The target is a glutaredoxin domain-containing protein from Dictyostelia.

Target sequence: MDKVRALIRAHKLIIFSKTTCPYCIRVKNLFKQLGVNPFVFEIDVEGDSSIQPALYEISKSRTVPQVFINEKFIGGCDDTMSLNNKNQLVPLLKEAGLL

Starting antibody Fv, numbered sequentially along each chain: VH: EVQLLESGGGLVQPGGSLRLSCAASGFTFDDFSMSWVRQAPGKGLEWVSTINRNGDDTYDAESVKGRFTISRDNSKNTLYLQMNSLRAEDTAVYYCAKSVGGGDSFDEDENEEPWGQGTLVTVSS VL: QSALTQPRSVSGSPGQSVTISCTGTRSNIGGDYFVSWYQQHPGKAPKVIIYDASYRPSGVPDRFSGSKSGNTASLTISGLQAEDEADYYCSAHLGLKGLFGGGTKVTVL

Folding the sequences together gives this model.
Amino acid sequence: MDKVRALIRAHKLIIFSKTTCPYCIRVKNLFKQLGVNPFVFEIDVEGDSSIQPALYEISKSRTVPQVFINEKFIGGCDDTMSLNNKNQLVPLLKEAGLL
Amino acid sequence: EVQLLESGGGLVQPGGSLRLSCAASGFTFDDFSMSWVRQAPGKGLEWVSTINRNGDDTYDAESVKGRFTISRDNSKNTLYLQMNSLRAEDTAVYYCAKSVGGGDSFDEDENEEPWGQGTLVTVSS
Amino acid sequence: QSALTQPRSVSGSPGQSVTISCTGTRSNIGGDYFVSWYQQHPGKAPKVIIYDASYRPSGVPDRFSGSKSGNTASLTISGLQAEDEADYYCSAHLGLKGLFGGGTKVTVL
């Protein structure tokens, strides 16, 4: 879908999220603790039924959150936390110019 | 009707090896992290190893690190645990468990956290 | 030694409430780790009854409730029934790393 691809291109760090998802909340909190301000797209607020199929086409994932840095799919909550625990998340953010 | 079915347990001598398998069905296996959890007879639950959805990142408990290797084959919907250099303290029922720690599925029916029924590993002379 | 501390056992009469504590550290339960509770009847696989400290999966009776304050999570079983006699485990996980408590045997008198 053109909207999802445009959002990914427009934002160096974007989280596709649902407001009720506790995993999404954890990922948002992590980025704030790291001193970055992600663009957050709340799928459950927008009501656009085309977003989830388009996300699956791009990431091959049917879960939220979906984190993209510099147009690259990083994964969900587990993946993001694992990168951080291995000290690999901050380098990605620096490479993208976000830190 | 999510199902996780462990197999490959049995009796083995100390120092030996076993490979456990867990056949998964009824959910999108590729979307979720998977874990092995064990329970020694009469004891509590112990987290053994976890693998992410792609199989490119893992975490092993210190008690098994270097001896056990978790892996997955997403084309076969199967989780594995290669257990080497087995010790008596590895005797336990080994459970395969689906984790939702990666996030909430678009399909609410897939947000269950099922466990298999377990396979018994006995390490004895 | 479990990373999370639970009482060995608790007991109550039918209709009463029991509470099980699960104490960790500032870095796990006191932080962003997801706290879950599992029920295990003898000879059976564990079943999740609370996730993210306070949420019940579909099909779990509302007499089960969970909470977290500081470094301690709690599971409360109100209106205790004979079928609630089981072992209960807390867990905490973040990313790929998981921890279990030592388990608590609930006895219904």

The structures and binding effects described here may be plausible, but all are computed and none is measured.

## Design 1

Problem: How does heavy D57N, in CDR-H2, compare with the starting design?

Solution: Predicted binding is stronger, and this becomes the current lead. Heavy Asp57 hydrogen-bonds to target Ser82 and forms a salt bridge with Lys86; asparagine hydrogen-bonds to both. Target Asp79 lies nearby, so a neutral amide may suit this mixed-charge patch better than an acid.

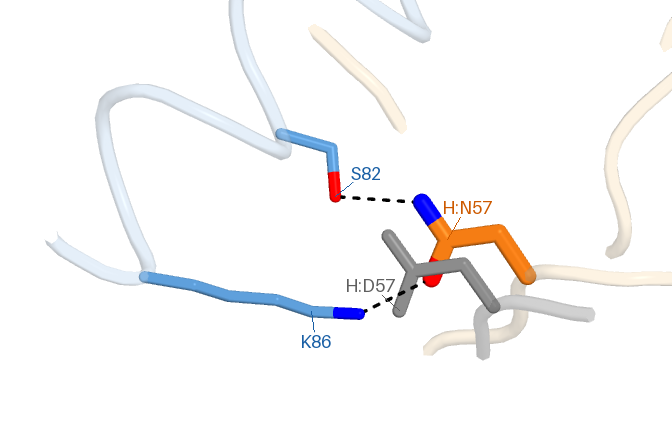
Heavy D57N beside target Ser82 and Lys86, with the old side chain gray, the new one orange and target residues blue. Throughout, dashed lines are the polar contacts of just the one model drawn; only those that persist from model to model count as bonds in the text.

## Design 2

Problem: What does heavy D104Y, in CDR-H3, do to the current lead?

Solution: The modelled interface deteriorates sharply. Like the aspartate, tyrosine packs against target Cys21 and Tyr23 and shares a backbone hydrogen bond with Val64, and it also reaches Pro22. However, heavy Ser33, Asn52 and Arg53 lose hydrogen bonds to the target, suggesting that the bulky ring displaces the heavy chain.

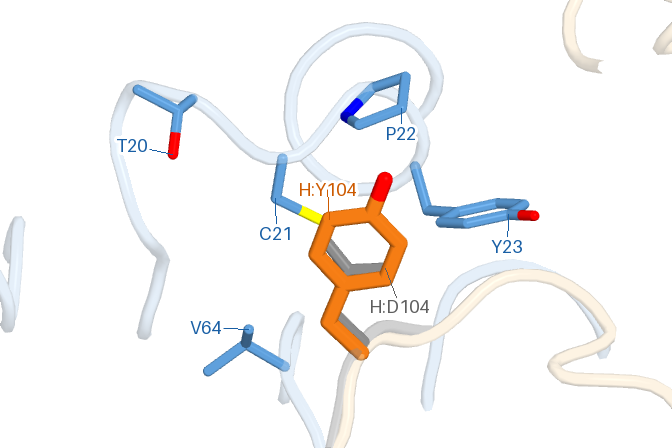
Heavy D104Y with target Cys21, Pro22, Tyr23 and Val64.

## Design 3

Problem: Light D52Y puts an aromatic ring in CDR-L2. What follows?

Solution: Predicted binding is much weaker. Light Asp52 forms a salt bridge with target Arg26, whereas tyrosine only rests against Pro22. That packing is probably poor compensation for the lost charge pair.

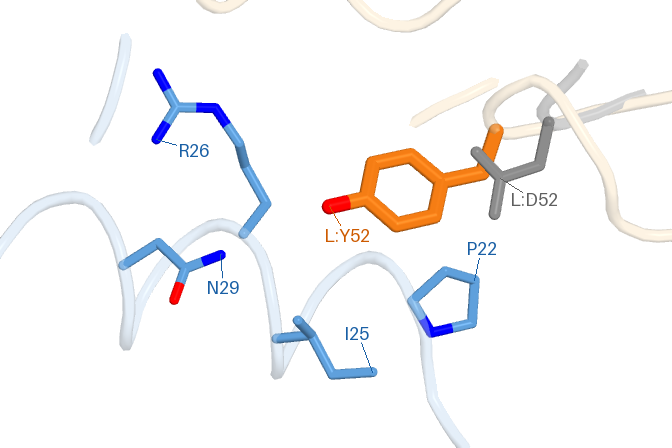
Light D52Y near target Pro22, Ile25, Arg26 and Asn29.

## Design 4

Problem: What is the effect of adding a hydroxyl in CDR-H3 through heavy F106Y?

Solution: The modelled interface deteriorates. Heavy Phe106 nestles among target Gln52, Arg62, Thr63 and Val64, its backbone hydrogen-bonded to that of Arg62. Tyrosine retains only the Thr63 contact. The site may lack room for a hydroxyl, forcing the loop to shift.

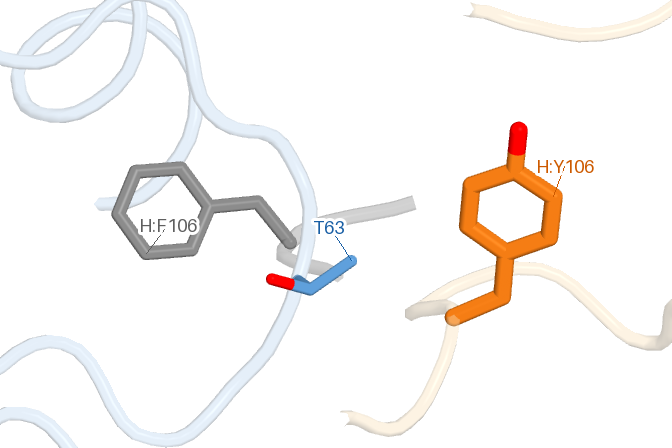
Heavy F106Y beside target Thr63, with the old binder overlaid on the new pose.

## Design 5

Problem: Light D52E lengthens an acidic side chain in CDR-L2. How does it fare?

Solution: Predicted binding is weaker, though less so than with tyrosine. Glutamate preserves the salt bridge to target Arg26 and touches Pro22, but heavy Asn52 and Asn57 lose hydrogen bonds to target Asp79 and Ser82, respectively. The extra length may shift how the antibody sits.

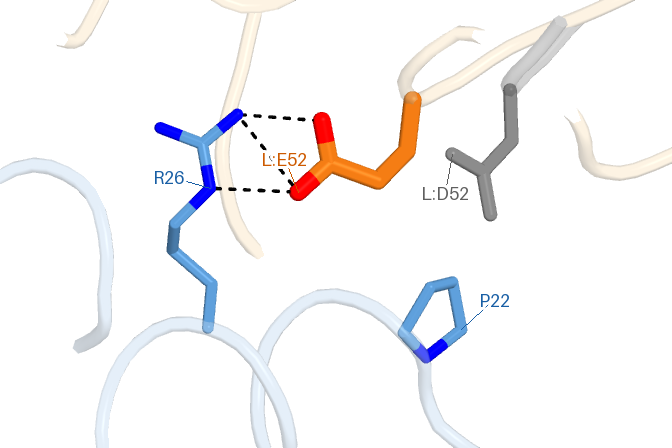
Light D52E with target Pro22 and Arg26.

## Design 6

Problem: What happens when heavy D31N replaces an acid with an amide in CDR-H1?

Solution: The modelled interface deteriorates markedly. In the current lead, heavy Asp31 lies against target Arg62 and forms a salt bridge with it. Asparagine packs on Arg62 and Thr63 and hydrogen-bonds to the Arg62 backbone, but cannot pair charges. Unlike heavy position 57, this one appears to need its charge.

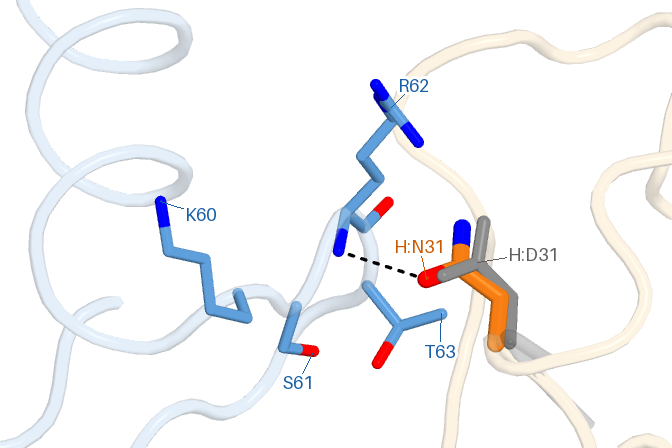
Heavy D31N alongside target residues Lys60 to Thr63.

## Design 7

Problem: How does light F34L, in CDR-L1, affect predicted binding?

Solution: It is stronger, and the substitution joins heavy D57N in the current lead. Leucine covers the same target residues as phenylalanine: Pro22, Tyr23 and Arg26. Light Asp32 gains packing and a hydrogen bond with target Asn29, although heavy Gly101 and Gly102 lose hydrogen bonds to target Asp78. The smaller hydrophobic group may let CDR-L1 settle closer.

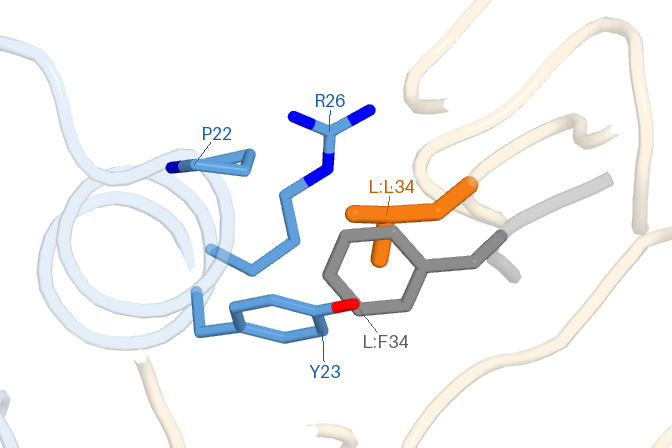
Light F34L against target Pro22, Tyr23 and Arg26.

## Design 8

Problem: Heavy G101D adds a side chain in CDR-H3. What is the result?

Solution: Predicted binding is far weaker. Both glycine and aspartate only graze target Tyr23, Cys77 and Asp78, while the substitution costs CDR-H2 hydrogen bonds to target Asp79 and Ser82. An acid near Asp78, or reduced backbone freedom, could be responsible.

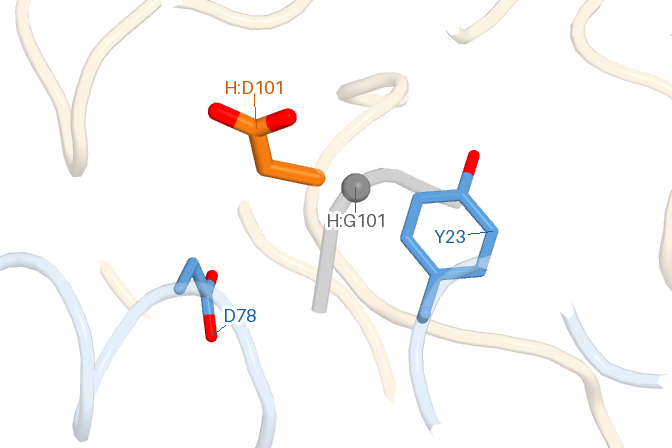
Heavy G101D near target Tyr23 and Asp78.

## Design 9

Problem: What comes of enlarging a hydrophobic CDR-H3 residue with heavy V100L?

Solution: The modelled interface improves, so the current lead takes on this substitution too. Valine and leucine both pack against target Tyr23, and heavy Gly101 regains its backbone hydrogen bond with target Asp78. Leucine's longer reach may meet the ring while leaving the neighbouring backbone better placed.

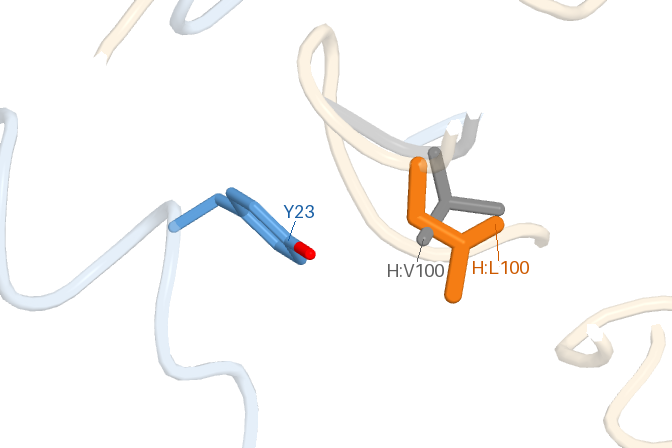
Heavy V100L beside target Tyr23.

## Design 10

Problem: How does a small, neutral residue perform in CDR-L2, as in light D52T?

Solution: Predicted binding becomes much weaker. Light Asp52 now touches target Pro22 as well as pairing with Arg26; threonine packs against Pro22 and Tyr23 but forfeits the salt bridge. Taken with tyrosine and glutamate, this suggests that charge matters most here, and length also counts.

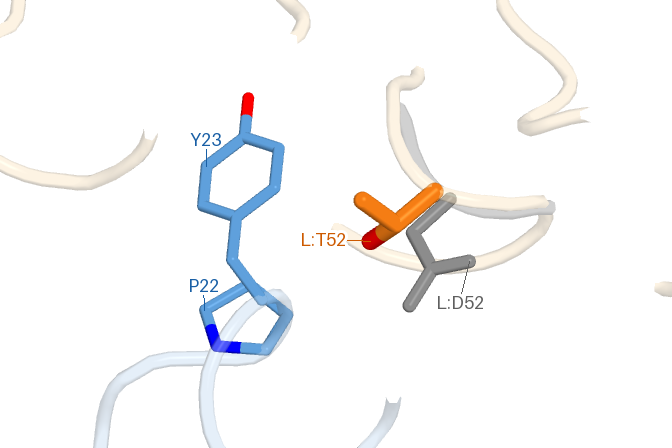
Light D52T with target Pro22 and Tyr23, the old binder superimposed on the new pose.

## Design 11

Problem: Heavy S33A removes a hydroxyl from CDR-H1. What changes?

Solution: The modelled interface deteriorates greatly. Heavy Ser33 hydrogen-bonds to target Asp78, whereas alanine makes no lasting contact. Light Asp32 also lets go of target Asn29. The hydroxyl probably serves as an anchor by donating to the carboxylate.

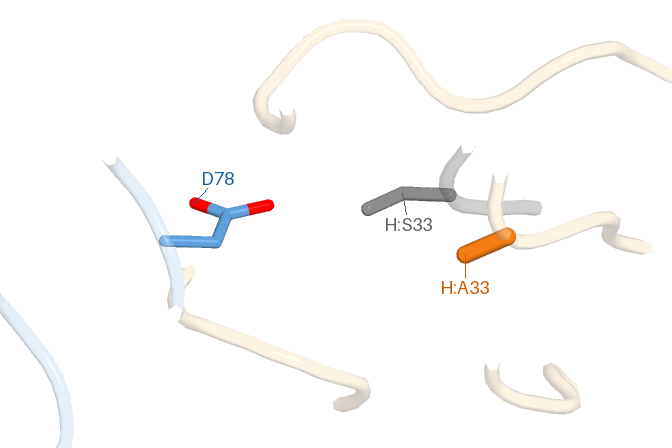
Heavy S33A opposite target Asp78.

## Design 12

Problem: What does heavy S105H, in CDR-H3, do to predicted binding?

Solution: It is far weaker. Serine only brushes target Lys18, Arg62 and Thr63, and histidine packs against the latter two. Yet heavy Leu100 leaves target Tyr23, and heavy Gly101 and Gly102 lose their backbone bonds to target Asp78 and Cys77. The ring seems to gain contact at the expense of loop shape.

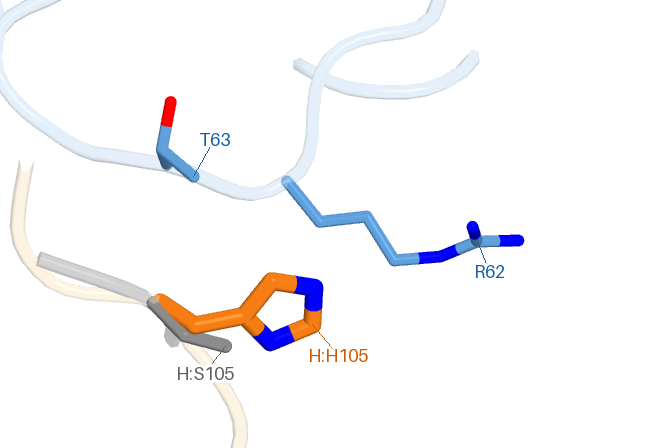
Heavy S105H with target Arg62 and Thr63.

## Design 13

Problem: Light Y33K introduces a positive charge in CDR-L1. How does the design respond?

Solution: The modelled interface deteriorates steeply. Tyrosine and lysine each make only marginal contact with target Arg26, so direct contacts explain little. Light Leu34 loses its packing on target Pro22; perhaps the tyrosine supports the loop, or lysine is unwelcome near arginine.

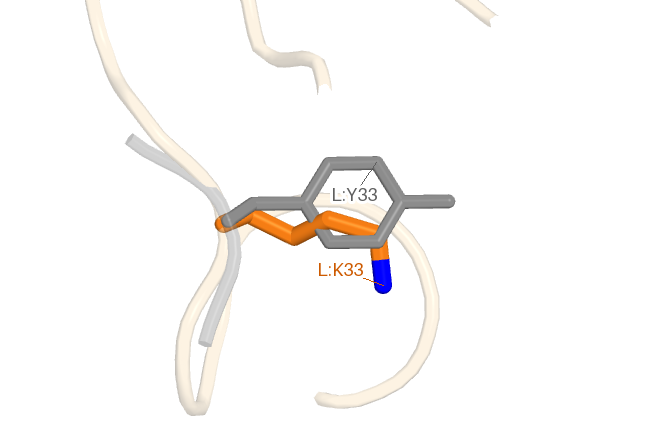
Light Y33K, with no target residue near enough to be drawn.

## Design 14

Problem: What follows from adding a methyl group in CDR-H3 with heavy S105T?

Solution: Predicted binding is much weaker. Threonine, like serine, skims target Lys18, Arg62 and Thr63, and it just reaches Val64. Heavy residues 100 to 102 lose the same contacts as with histidine, suggesting that this loop tolerates little extra bulk at position 105.

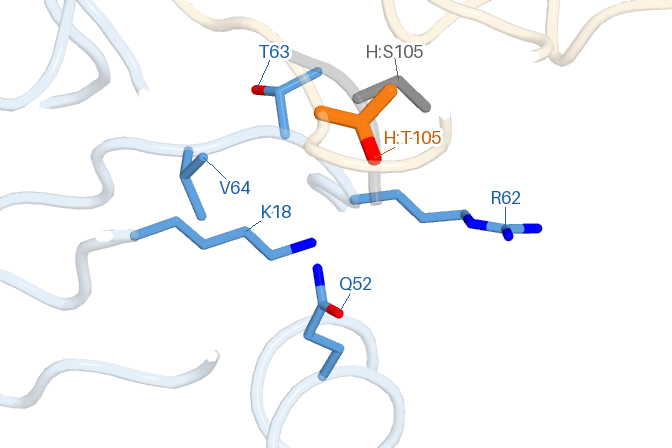
Heavy S105T among target Lys18, Gln52, Arg62, Thr63 and Val64.

## Design 15

Problem: How does heavy G102K, which gives CDR-H3 a long basic side chain, turn out?

Solution: The modelled interface deteriorates substantially. Lysine keeps glycine's backbone hydrogen bond with target Cys77 and adds a salt bridge to Asp79. However, heavy Ser33 and Asn52 lose their hydrogen bonds to target Asp78 and Asp79. The lysine probably crowds out these existing partners.

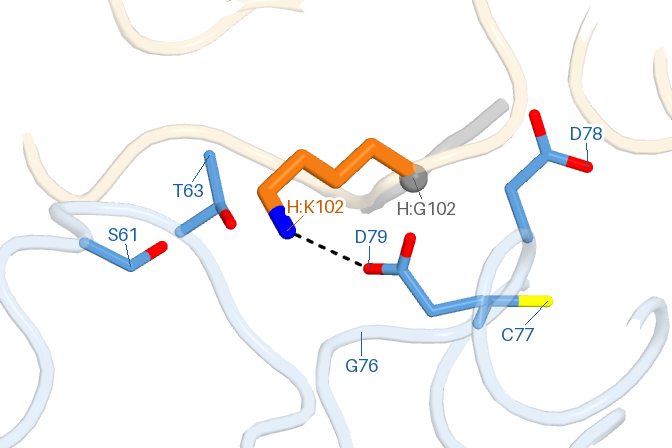
Heavy G102K near target Thr63, Cys77, Asp78 and Asp79.

## Design 16

Problem: What does heavy G101D do now that the current lead has leucine at heavy position 100?

Solution: Predicted binding is again far weaker. Glycine's backbone hydrogen bond with target Asp78 disappears, and the new carboxylate sits close to that acid. Repulsion is a likely contributor, consistent with Design 8.

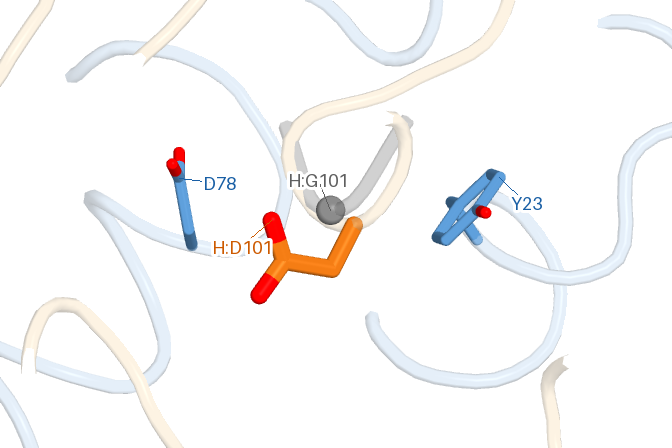
Heavy G101D with target Tyr23 and Asp78.

## Design 17

Problem: Heavy D104I makes an acidic CDR-H3 position hydrophobic. What is the effect?

Solution: Predicted binding is essentially unchanged, and the current lead stays. Isoleucine keeps aspartate's packing on target Cys21 and Tyr23 and its backbone bond with Val64. It also packs on Val64, which heavy Phe106 stops doing. Given the tyrosine result, size appears to matter more than charge here.

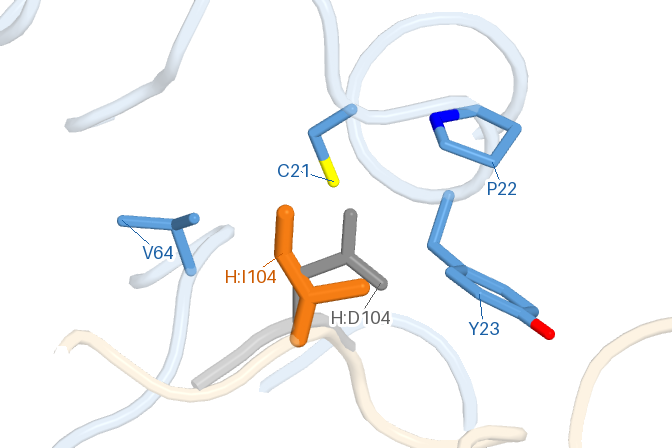
Heavy D104I with target Cys21, Pro22, Tyr23 and Val64.

## Design 18

Problem: How does heavy E113F, near the end of CDR-H3, compare with the current lead?

Solution: The modelled interface deteriorates. Neither glutamate nor phenylalanine does more than graze target Tyr23. Heavy Leu100 trades its packing on Tyr23 for a hydrogen bond from its backbone, and heavy Gly101 and Gly102 lose their backbone bonds to the target. The effect is probably indirect, through loop shape.

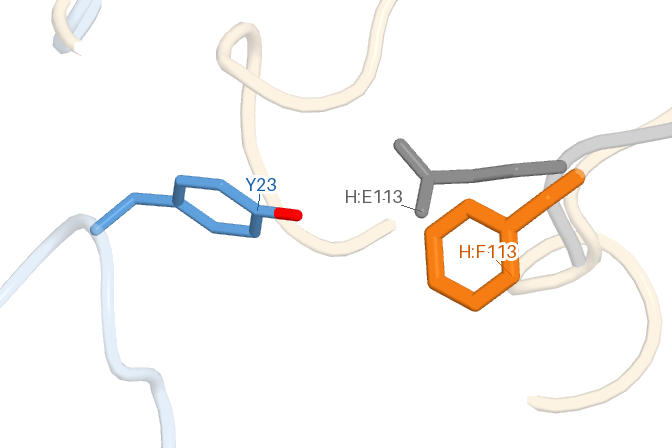
Heavy E113F near target Tyr23.

## What the predictions favor

The best design overall is Design 9, carrying heavy D57N + heavy V100L + light F34L. Its predicted binding is much stronger than that of the starting design, and its interface is modelled with confidence.

Final sequence: VH: EVQLLESGGGLVQPGGSLRLSCAASGFTFDDFSMSWVRQAPGKGLEWVSTINRNGDNTYDAESVKGRFTISRDNSKNTLYLQMNSLRAEDTAVYYCAKSLGGGDSFDEDENEEPWGQGTLVTVSS VL: QSALTQPRSVSGSPGQSVTISCTGTRSNIGGDYLVSWYQQHPGKAPKVIIYDASYRPSGVPDRFSGSKSGNTASLTISGLQAEDEADYYCSAHLGLKGLFGGGTKVTVL

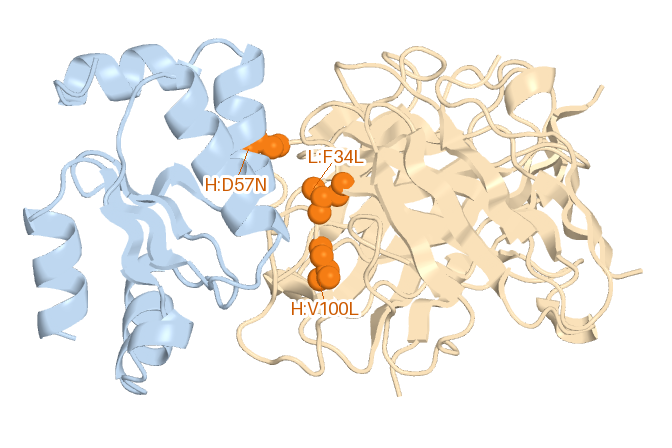
The final complex, with the target pale blue, the binder pale orange and the side chains that differ from the start as orange spheres.

The predictions favor aspartates at heavy 31 and light 52, paired with target Arg62 and Arg26. The target's Asp78, Asp79, Ser82 and Lys86 are best met by neutral hydrogen-bonding groups, namely heavy Ser33, Asn52 and Asn57. Around target Pro22 and Tyr23, leucine is preferred at light 34 and heavy 100, while heavy 106 suits phenylalanine, packed among target Gln52, Leu55 and Arg62 to Val64.

CDR-H3 also holds the target through backbone hydrogen bonds, which appear to rely on glycines at heavy 101 and 102, a small serine at 105 and a moderately sized residue, aspartate or isoleucine, at 104. The models argue against adding bulk in this stretch, placing an acid beside target Asp78 or giving up the arginine salt bridges. They also favor keeping light Tyr33 and heavy Glu113, although these hardly contact the target. A new contact is worth little if it unseats those already there.